The target is a transcription factor TFIIB cyclin-like domain-containing protein from a Nitrosopumilales archaeon.

Target sequence: MVIELDIRIPTVDPIKCIARIANQINLNQKIKQKAIKIMNAAIKSALSAGKSPMGLAASTLYLSCLINGCNNMGQTVFAQTAGVTEVTIRNICKNLRNHLDLS

Starting nanobody, numbered sequentially along its chain: QVQLQESGGGSVQAGGSLKLSCAASGRTSGILSDGWFRQAPGQDREFVATIWPRGSTEYADSVKGRFTISRDNAKNTGYLQMNSLKPEDTAVYYCAAESVYSDSGPNTFDYWGQGTQVTVSS

Predicted starting complex, target first:
Amino acid sequence: MVIELDIRIPTVDPIKCIARIANQINLNQKIKQKAIKIMNAAIKSALSAGKSPMGLAASTLYLSCLINGCNNMGQTVFAQTAGVTEVTIRNICKNLRNHLDLS
Amino acid sequence: QVQLQESGGGSVQAGGSLKLSCAASGRTSGILSDGWFRQAPGQDREFVATIWPRGSTEYADSVKGRFTISRDNAKNTGYLQMNSLKPEDTAVYYCAAESVYSDSGPNTFDYWGQGTQVTVSS
Repeated sequence: MVIELDIRIPTVDPIKCIARIANQINLNQKIKQKAIKIMNAAIKSALSAGKSPMGLAASTLYLSCLINGCNNMGQTVFAQTAGVTEVTIRNICKNLRNHLDLS
Repeated sequence: QVQLQESGGGSVQAGGSLKLSCAASGRTSGILSDGWFRQAPGQDREFVATIWPRGSTEYADSVKGRFTISRDNAKNTGYLQMNSLKPEDTAVYYCAAESVYSDSGPNTFDYWGQGTQVTVSS
């Protein structure tokens, strides 16, 4: 029974992680939707492999905030909420900016 | 923000080939995906193909194996190579782009070209 339960543990969905983080820190729908746009492109561009789903979600939300003008939200808030390090977010953001040509 | 312009349309006989181009100008950064759509008279606009920045692609079932989407980032130009054309491929073809800088929701193409006519004769 334990082995069957372990086999059936679902893959963590980074889109659902976006919603969880955004709800915890009360981010609006515009920010959530743009993070989902960035996440979809990352998944389709094979930029999500080998990265923490919570780290990816926090990073897409951080980038969405920067694009939408959330001036009072630093990487620390997202890292703490997602349970990842600021280094994780910084590295994922650098990768996303570079490969998705974000400026 | 970004302007898209198709070229390369025209008339060919069934079994022929055409290569469409989509030149992008203006703000070309932040493009999350590029797509091609087509619309035949009296019908809804139909998805044809999408390409993402690292070259992953998706195609409508009706064009798989016959059409190839590609992009030259240095030229800010996308392409649709259309081979083994059939009369049912006759349509106006539009290129489209999804931008991170627009306010539209996910899975929405924000910018569209004017369209180029493709006519395939029997």

All structures and binding outcomes described here are computed predictions, not laboratory measurements.

## Round 1: E98D+S99N

E98D+S99N: predicted binding deteriorates versus the starting design, which is the first reference. In the binder's CDR3, the shorter Asp98 still lies against target Lys37 and adds a salt bridge to it, while Asn99 preserves a backbone hydrogen bond to the same lysine. Binder Pro106, however, stops packing against Lys37, so the new ion pair may come at the expense of fit nearby.

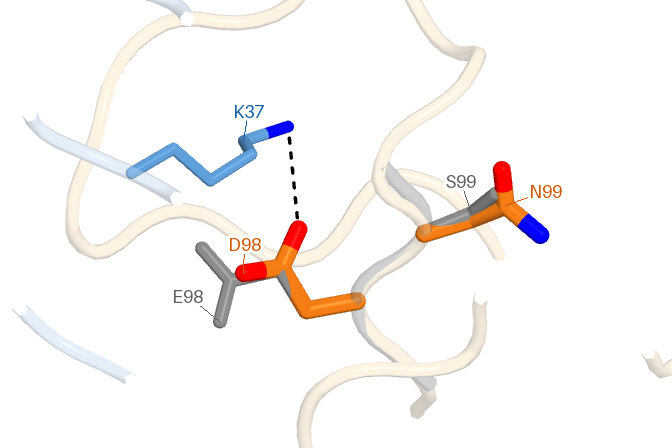
E98D+S99N beside target Lys37, with old side chains in gray, new ones in orange and target residues in blue. Only one of the repeated predictions is pictured each time, with dashes for its possible hydrogen bonds; the text counts only contacts that most of the models share.

## Round 2: G30I+W52Q+S102W+P106D

G30I+W52Q+S102W+P106D renders the binder far less potent in the prediction, with no reliable placement on the target. In the reference, binder Trp52 rests on target Ala41 and Lys44, and binder Ser102 hydrogen-bonds to target Lys34 and Lys37. Lost aromatic packing or crowding near the lysines could contribute, but the substitutions cannot be judged separately.

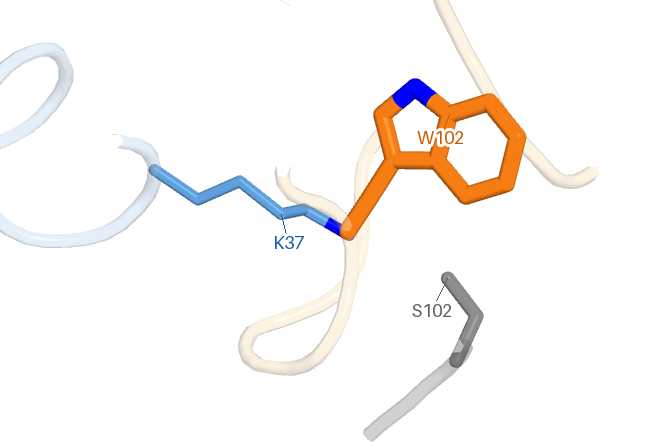
S102W overlaid on the reference pose, near target Lys37.

## Round 3: R54L+S99R+V100M+P106R

The computed verdict on R54L+S99R+V100M+P106R is probably a large loss in affinity. The bound geometry becomes uncertain. Binder Ser99 and Pro106 both contact target Lys37 in the reference, so arginines there plausibly meet charge repulsion. Leucine also cannot reproduce the side-chain hydrogen bonds from binder Arg54 to target His99 and the Ser45 backbone.

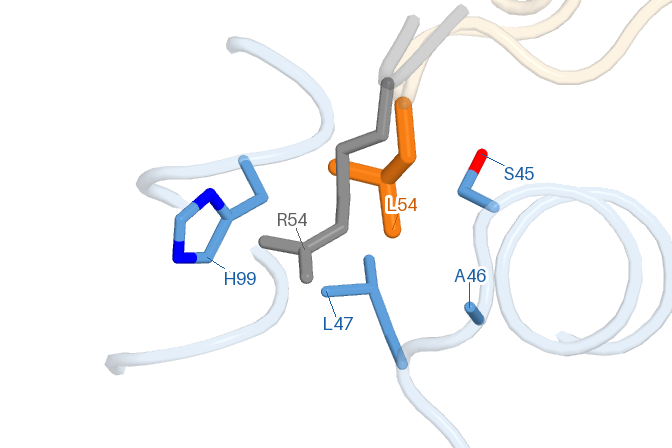
R54L overlaid on the reference pose, with target Ser45, Ala46, Leu47 and His99.

## Round 4: P53T+S99V+Y101D+G105E

With P53T+S99V+Y101D+G105E, predicted binding gets much worse, and no trustworthy complex emerges. Binder Tyr101 ordinarily leans on target Ile67 and hydrogen-bonds to the backbone of target Ser103. A short, charged aspartate is a poor partner for isoleucine, although any of the accompanying changes may also matter.

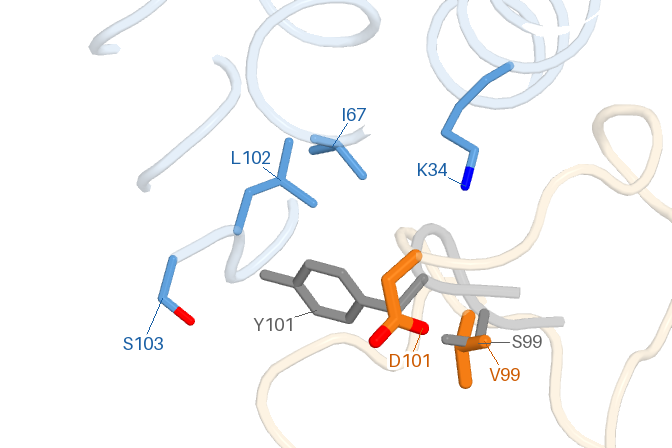
Y101D+S99V overlaid on the reference pose, with target Lys34, Ile67, Leu102 and Ser103.

## Round 5: L32I+P53A

L32I+P53A: modelled binding deteriorates versus the reference. Binder Leu32 in CDR1 and Pro53 in CDR2 both pack against target Leu100 beforehand. Afterwards, Ile32 retains only target Lys37 and Ala41, and Ala53 merely grazes the surface. Thinner nonpolar contact may contribute, as may isoleucine's branching close to the backbone.

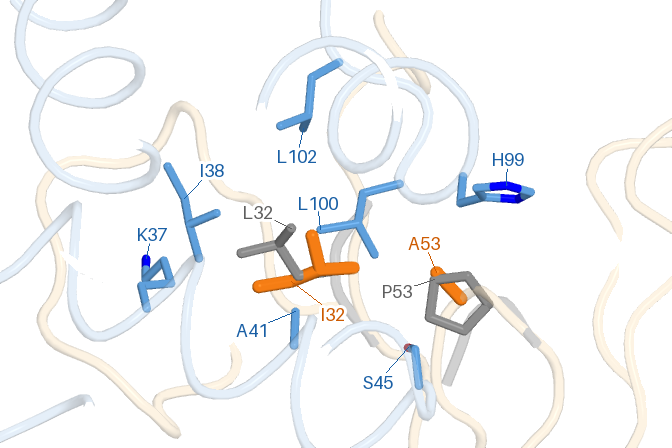
L32I+P53A among target residues including Lys37, Ala41 and Leu100.

## Round 6: P53A+G105P

P53A+G105P renders the binder more potent in the prediction, and this design becomes the reference. Neither new residue makes more than glancing contact. Elsewhere, binder Ser102 gains a backbone hydrogen bond to target Lys37 and binder Asn107 bonds to target Asn40, while binder Glu98 loses its packing on Lys37. Since P53A also appears in the previous round's loss, a reasonable inference is that Pro105 helps by restraining CDR3.

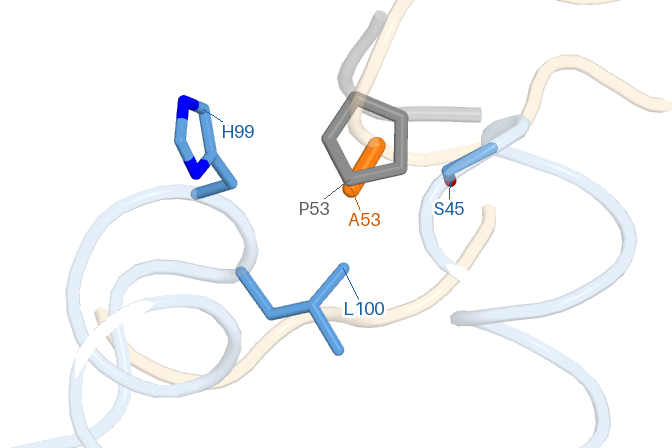
P53A beside target Ser45, His99 and Leu100.

## Round 7: G30D+P105H

For G30D+P105H, the prediction points to a large loss in affinity. The variant has no dependable pose. In the reference, binder Gly30 pairs backbone to backbone with target Asp101, so an aspartate here could bring like charges together. Histidine at binder position 105 also removes whatever restraint proline supplies.

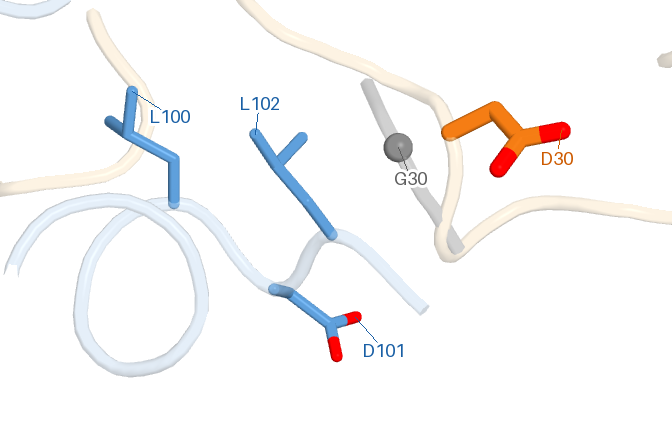
G30D overlaid on the reference pose, with target Leu100, Asp101 and Leu102.

## Round 8: D103E+P105I

When it comes to D103E+P105I, predicted binding gets worse. Binder Asp103 forms salt bridges with target Lys30 and Lys34, whereas the longer Glu103 bridges only to Lys30. Ile105 stays at the margin of the interface, and binder Ser104 loses its backbone hydrogen bond to target Lys37. Conserving charge may not be enough when reach and loop shape change.

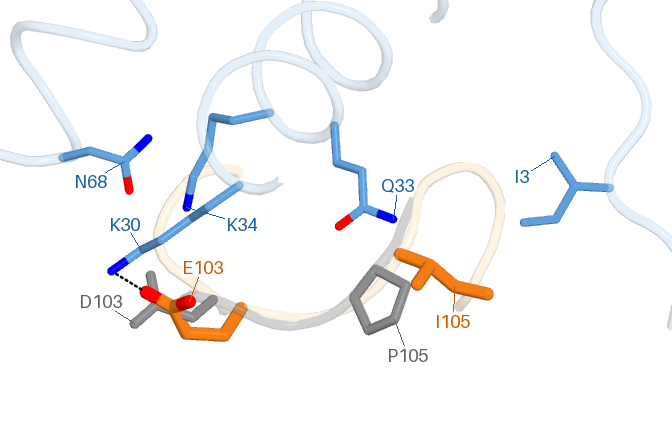
D103E+P105I with target residues including Lys30, Gln33 and Lys34.

## Round 9: Y101I+P106Y

Y101I+P106Y: computed binding falls below that of the reference. Binder Ile101 makes a backbone hydrogen bond to target Lys34 but gives up tyrosine's contacts with target Ile67 and Ser103. Binder Tyr106 keeps proline's packing on target Ile36 and Lys37 while exchanging Gln33 for Asn40. The missing Ile67 contact and the added bulk at 106 are both plausible costs.

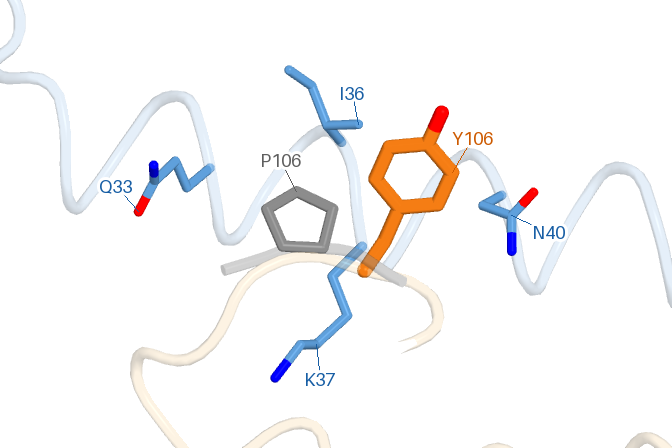
P106Y beside target Gln33, Ile36, Lys37 and Asn40.

## Round 10: S29Y+L32F+S104T+P105W

S29Y+L32F+S104T+P105W is predicted to leave the binder far less potent, without a credible bound arrangement. Every substitution adds bulk. Binder Leu32 and Ser104 already contact target Lys37 in the reference, by packing and hydrogen bonding respectively, so there may be little room to grow around that lysine.

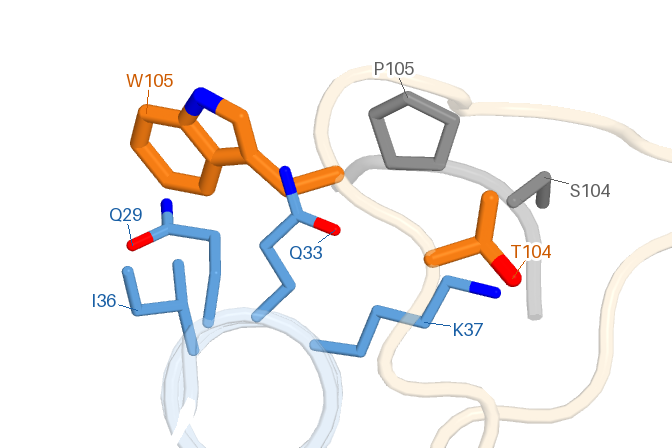
S104T+P105W overlaid on the reference pose, with target Gln29, Gln33, Ile36 and Lys37.

## Round 11: L32I+R54T+S99E+P106W

The expected result of L32I+R54T+S99E+P106W is a steep drop in affinity. With the pose unresolved, only the old contacts offer clues. Threonine probably lacks the reach of binder Arg54 across target Ser45, Leu47 and His99, and tryptophan may crowd the target helix where binder Pro106 sits.

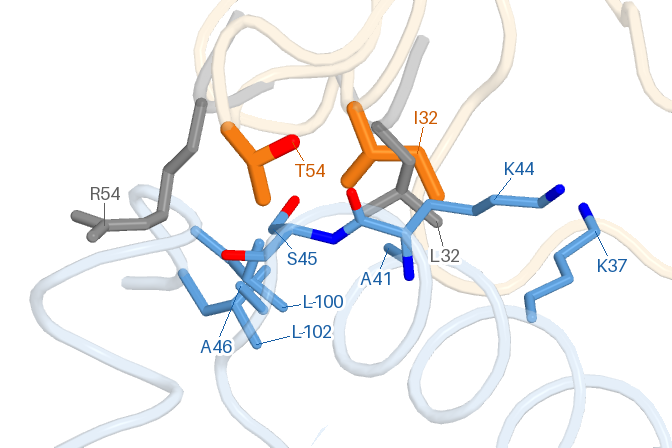
R54T+L32I overlaid on the reference pose, near target Lys37, Ala41, Ser45 and Leu100.

## Round 12: G30L+V100P+P106F+D110Y

With G30L+V100P+P106F+D110Y, modelled binding gets much worse, and the binder cannot be placed with confidence. In the reference, binder Val100 nestles against target Ile38, Ile67 and Leu102 and makes a backbone hydrogen bond to Lys34, an arrangement proline could distort. Tyrosine also removes the charge that pairs binder Asp110 with target Lys37.

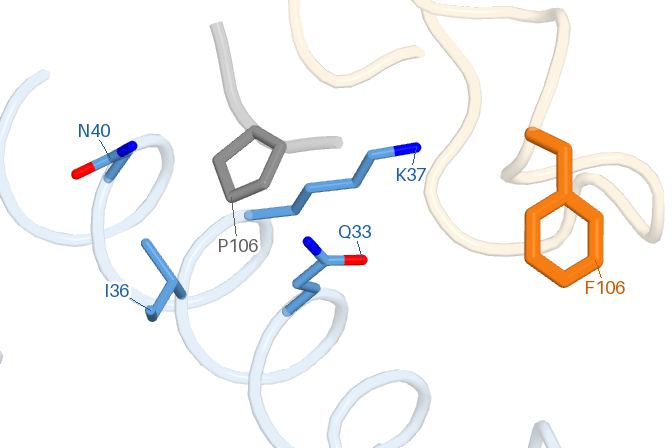
P106F overlaid on the reference pose, with target Gln33, Ile36, Lys37 and Asn40.

## Round 13: G30Y+S104A

G30Y+S104A: predicted binding deteriorates sharply. Binder Tyr30 abandons glycine's backbone bond to target Asp101 and reaches target Ile67, Leu102 and Ser103. Meanwhile, binder Val100 loses its contact with that leucine, and binder Tyr101 its bond to that serine, suggesting that the new ring competes with CDR3 for the same surface. Binder Ala104 also lacks the hydroxyl that bonds to target Lys37.

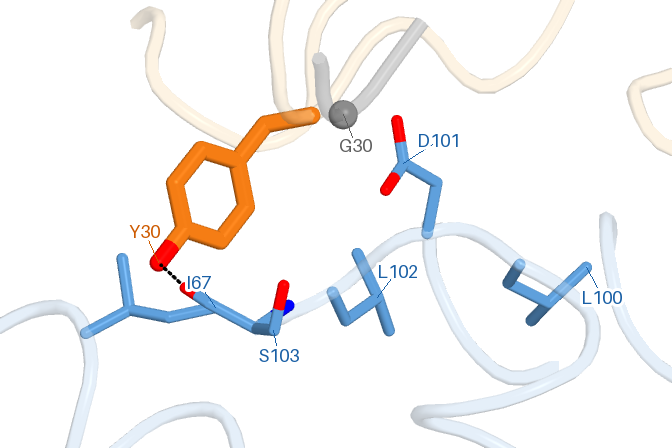
G30Y among target Ile67, Leu100, Asp101, Leu102 and Ser103.

## Round 14: W52Y+S56T+S102A+P106A

W52Y+S56T+S102A+P106A renders the binder more potent by prediction, and the whole set enters the reference. Binder Tyr52 packs against target Lys44 and Ser45, where tryptophan covered Ala41 and Lys44, and binder Thr56 keeps the bond to the Lys44 backbone.

In CDR3, Ala102 gives up a side-chain hydrogen bond but retains its backbone bonds to target Lys34 and Lys37. Binder Ala106 leaves target Gln33 and Ile36 to rest on Lys37 and Asn40, and binder Glu98 regains its Lys37 contact. Smaller side chains may seat the loop better, though no single substitution can take the credit.

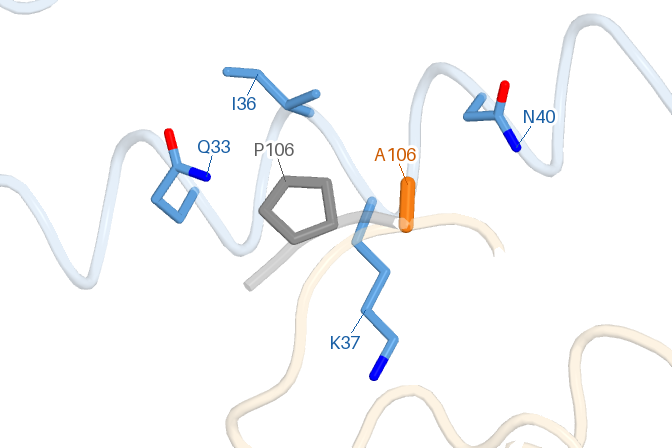
P106A beside target Gln33, Ile36, Lys37 and Asn40.

## Round 15: A102L+D103E

The computed reading of A102L+D103E is a probable loss in affinity. Binder Leu102 makes the same backbone bonds as alanine, so its extra bulk gains no contact. Binder Glu103 keeps the salt bridge to target Lys34 but only packs against Lys30. As in round 8, glutamate fails to bridge both lysines, which suggests that aspartate has the more suitable length.

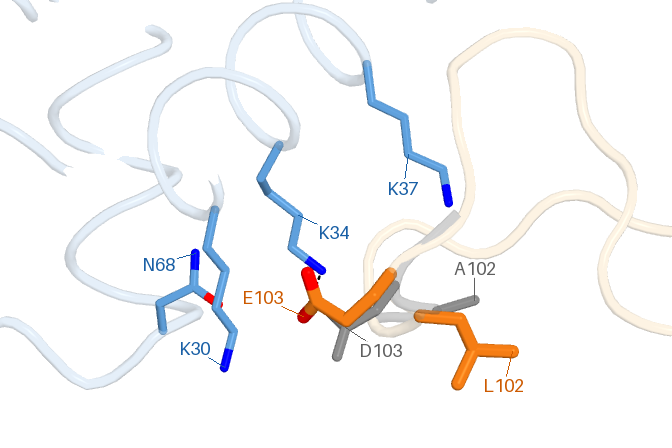
A102L+D103E with target Lys30, Lys34, Lys37 and Asn68.

## Round 16: R27G+Y52D

As for R27G+Y52D, predicted binding gets far worse. Binder position 27 has no persistent target contact before or after. Asp52 only brushes target Lys44 and Ser45, where tyrosine packed, and binder Thr56 and Glu58 lose their hydrogen bond and salt bridge to Lys44. The ring seems to organize this patch better than an opposite charge does, although an indirect effect of Gly27 remains possible.

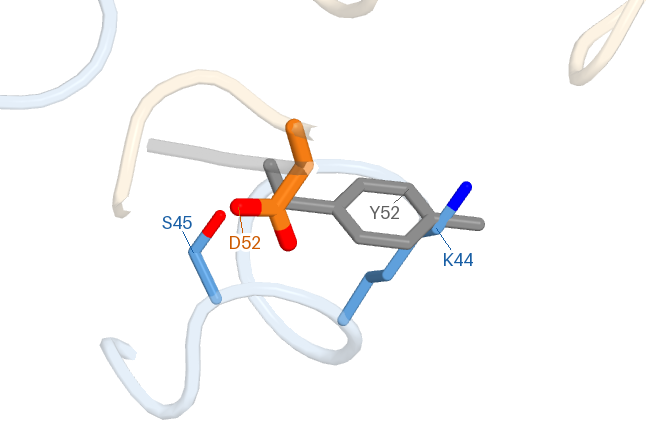
Y52D beside target Lys44 and Ser45.

## Round 17: T28Y+A106V

T28Y+A106V: modelled binding weakens relative to the reference. Binder residue 28 skims target Asp101 in either form, and binder Val106 touches target Lys37 and Asn40 just as alanine does. The contacts do not explain the decline.

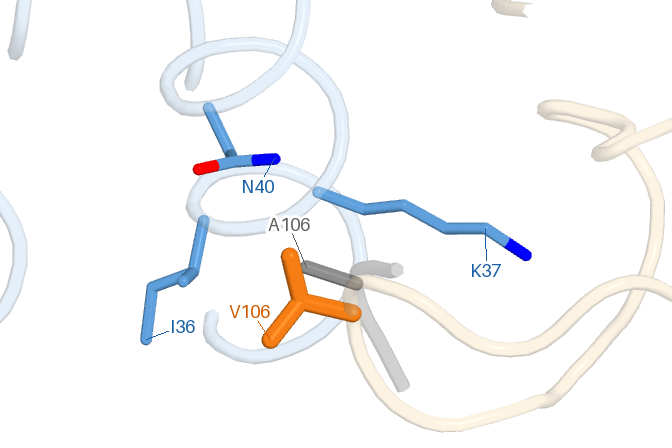
A106V beside target Ile36, Lys37 and Asn40.

## Round 18: T56I+N107G

T56I+N107G is predicted to make the binder more potent, and both substitutions are carried forward. Binder Ile56 trades a hydrogen bond to the target's Lys44 backbone for packing on Ser45. Binder Gly107 loses asparagine's bond to target Asn40, and binder Tyr101 loses its bond to target Ser103. Exposed hydrogen bonds compete with water and can be worth little, so added packing or greater loop freedom may outweigh them.

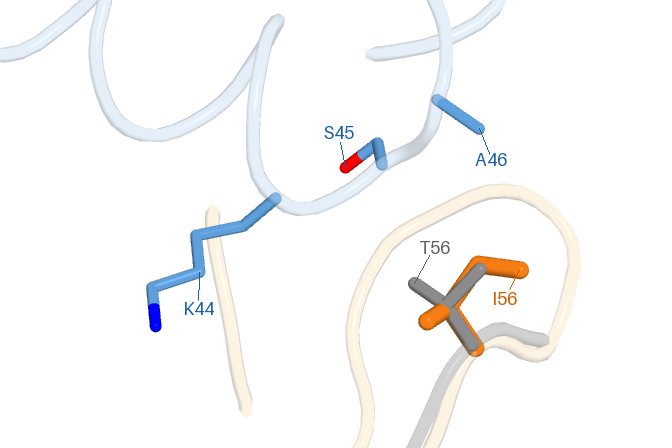
T56I beside target Lys44, Ser45 and Ala46.

## Round 19: G30Q+D110F

The expectation for G30Q+D110F is a large loss in affinity, with no well-defined complex. Glutamine may disturb the backbone pairing of binder Gly30 with target Asp101, and phenylalanine cannot replace the salt bridge from binder Asp110 to target Lys37. Either could account for the result.

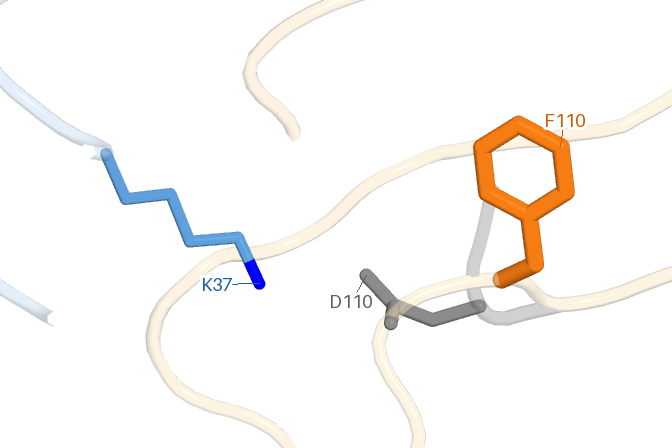
D110F overlaid on the reference pose, near target Lys37.

## The resulting design

The best design is the reference established in round 18, whose predicted binding is far better than that of the starting nanobody. It carries W52Y+P53A+S56I+S102A+G105P+P106A+N107G, and its interface is modelled with confidence.

Final sequence: QVQLQESGGGSVQAGGSLKLSCAASGRTSGILSDGWFRQAPGQDREFVATIYARGITEYADSVKGRFTISRDNAKNTGYLQMNSLKPEDTAVYYCAAESVYADSPAGTFDYWGQGTQVTVSS

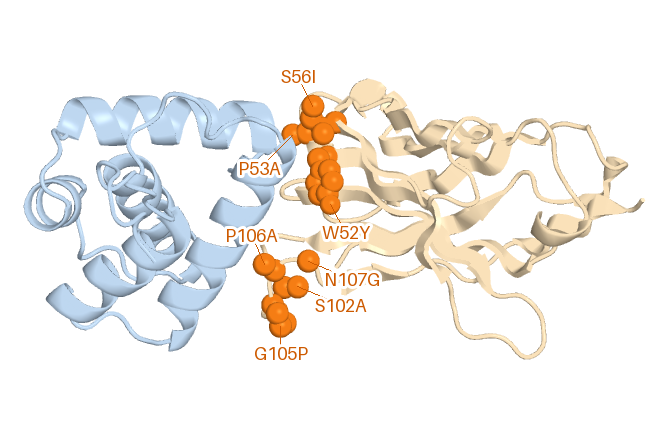
The whole final complex, with the target in pale blue, the binder in pale orange and side chains that differ from the start as orange spheres.

## What this target wants from a binder

The predictions favor well-placed acids facing the target's lysines: binder Asp103 with Lys30 and Lys34, Asp110 with Lys37, and Glu58 with Lys44. Target Lys37 is the hub, also receiving hydrogen bonds from binder Ser104 and the CDR3 backbone. Nonpolar contact comes from binder Leu32 on target Ala41 and Leu100, binder Val100 on target Ile38, Ile67 and Leu102, and binder Tyr101 on target Ile67.

In the binder's CDR2, the favored combination is an aromatic ring at 52, alanine at 53, a long arginine at 54 and isoleucine at 56, together covering target Lys44 to Leu47. In CDR3, it is small residues at 102, 106 and 107, with proline at 105.

The predictions argue against replacing binder Gly30, since every variant that does so fares far worse. They also discourage lengthening Asp103, removing the charge of Asp110, losing the ring at 52 or 101, and adding bulk at 102 or 106. Because substitutions always arrive in groups, these preferences are inferences from combinations.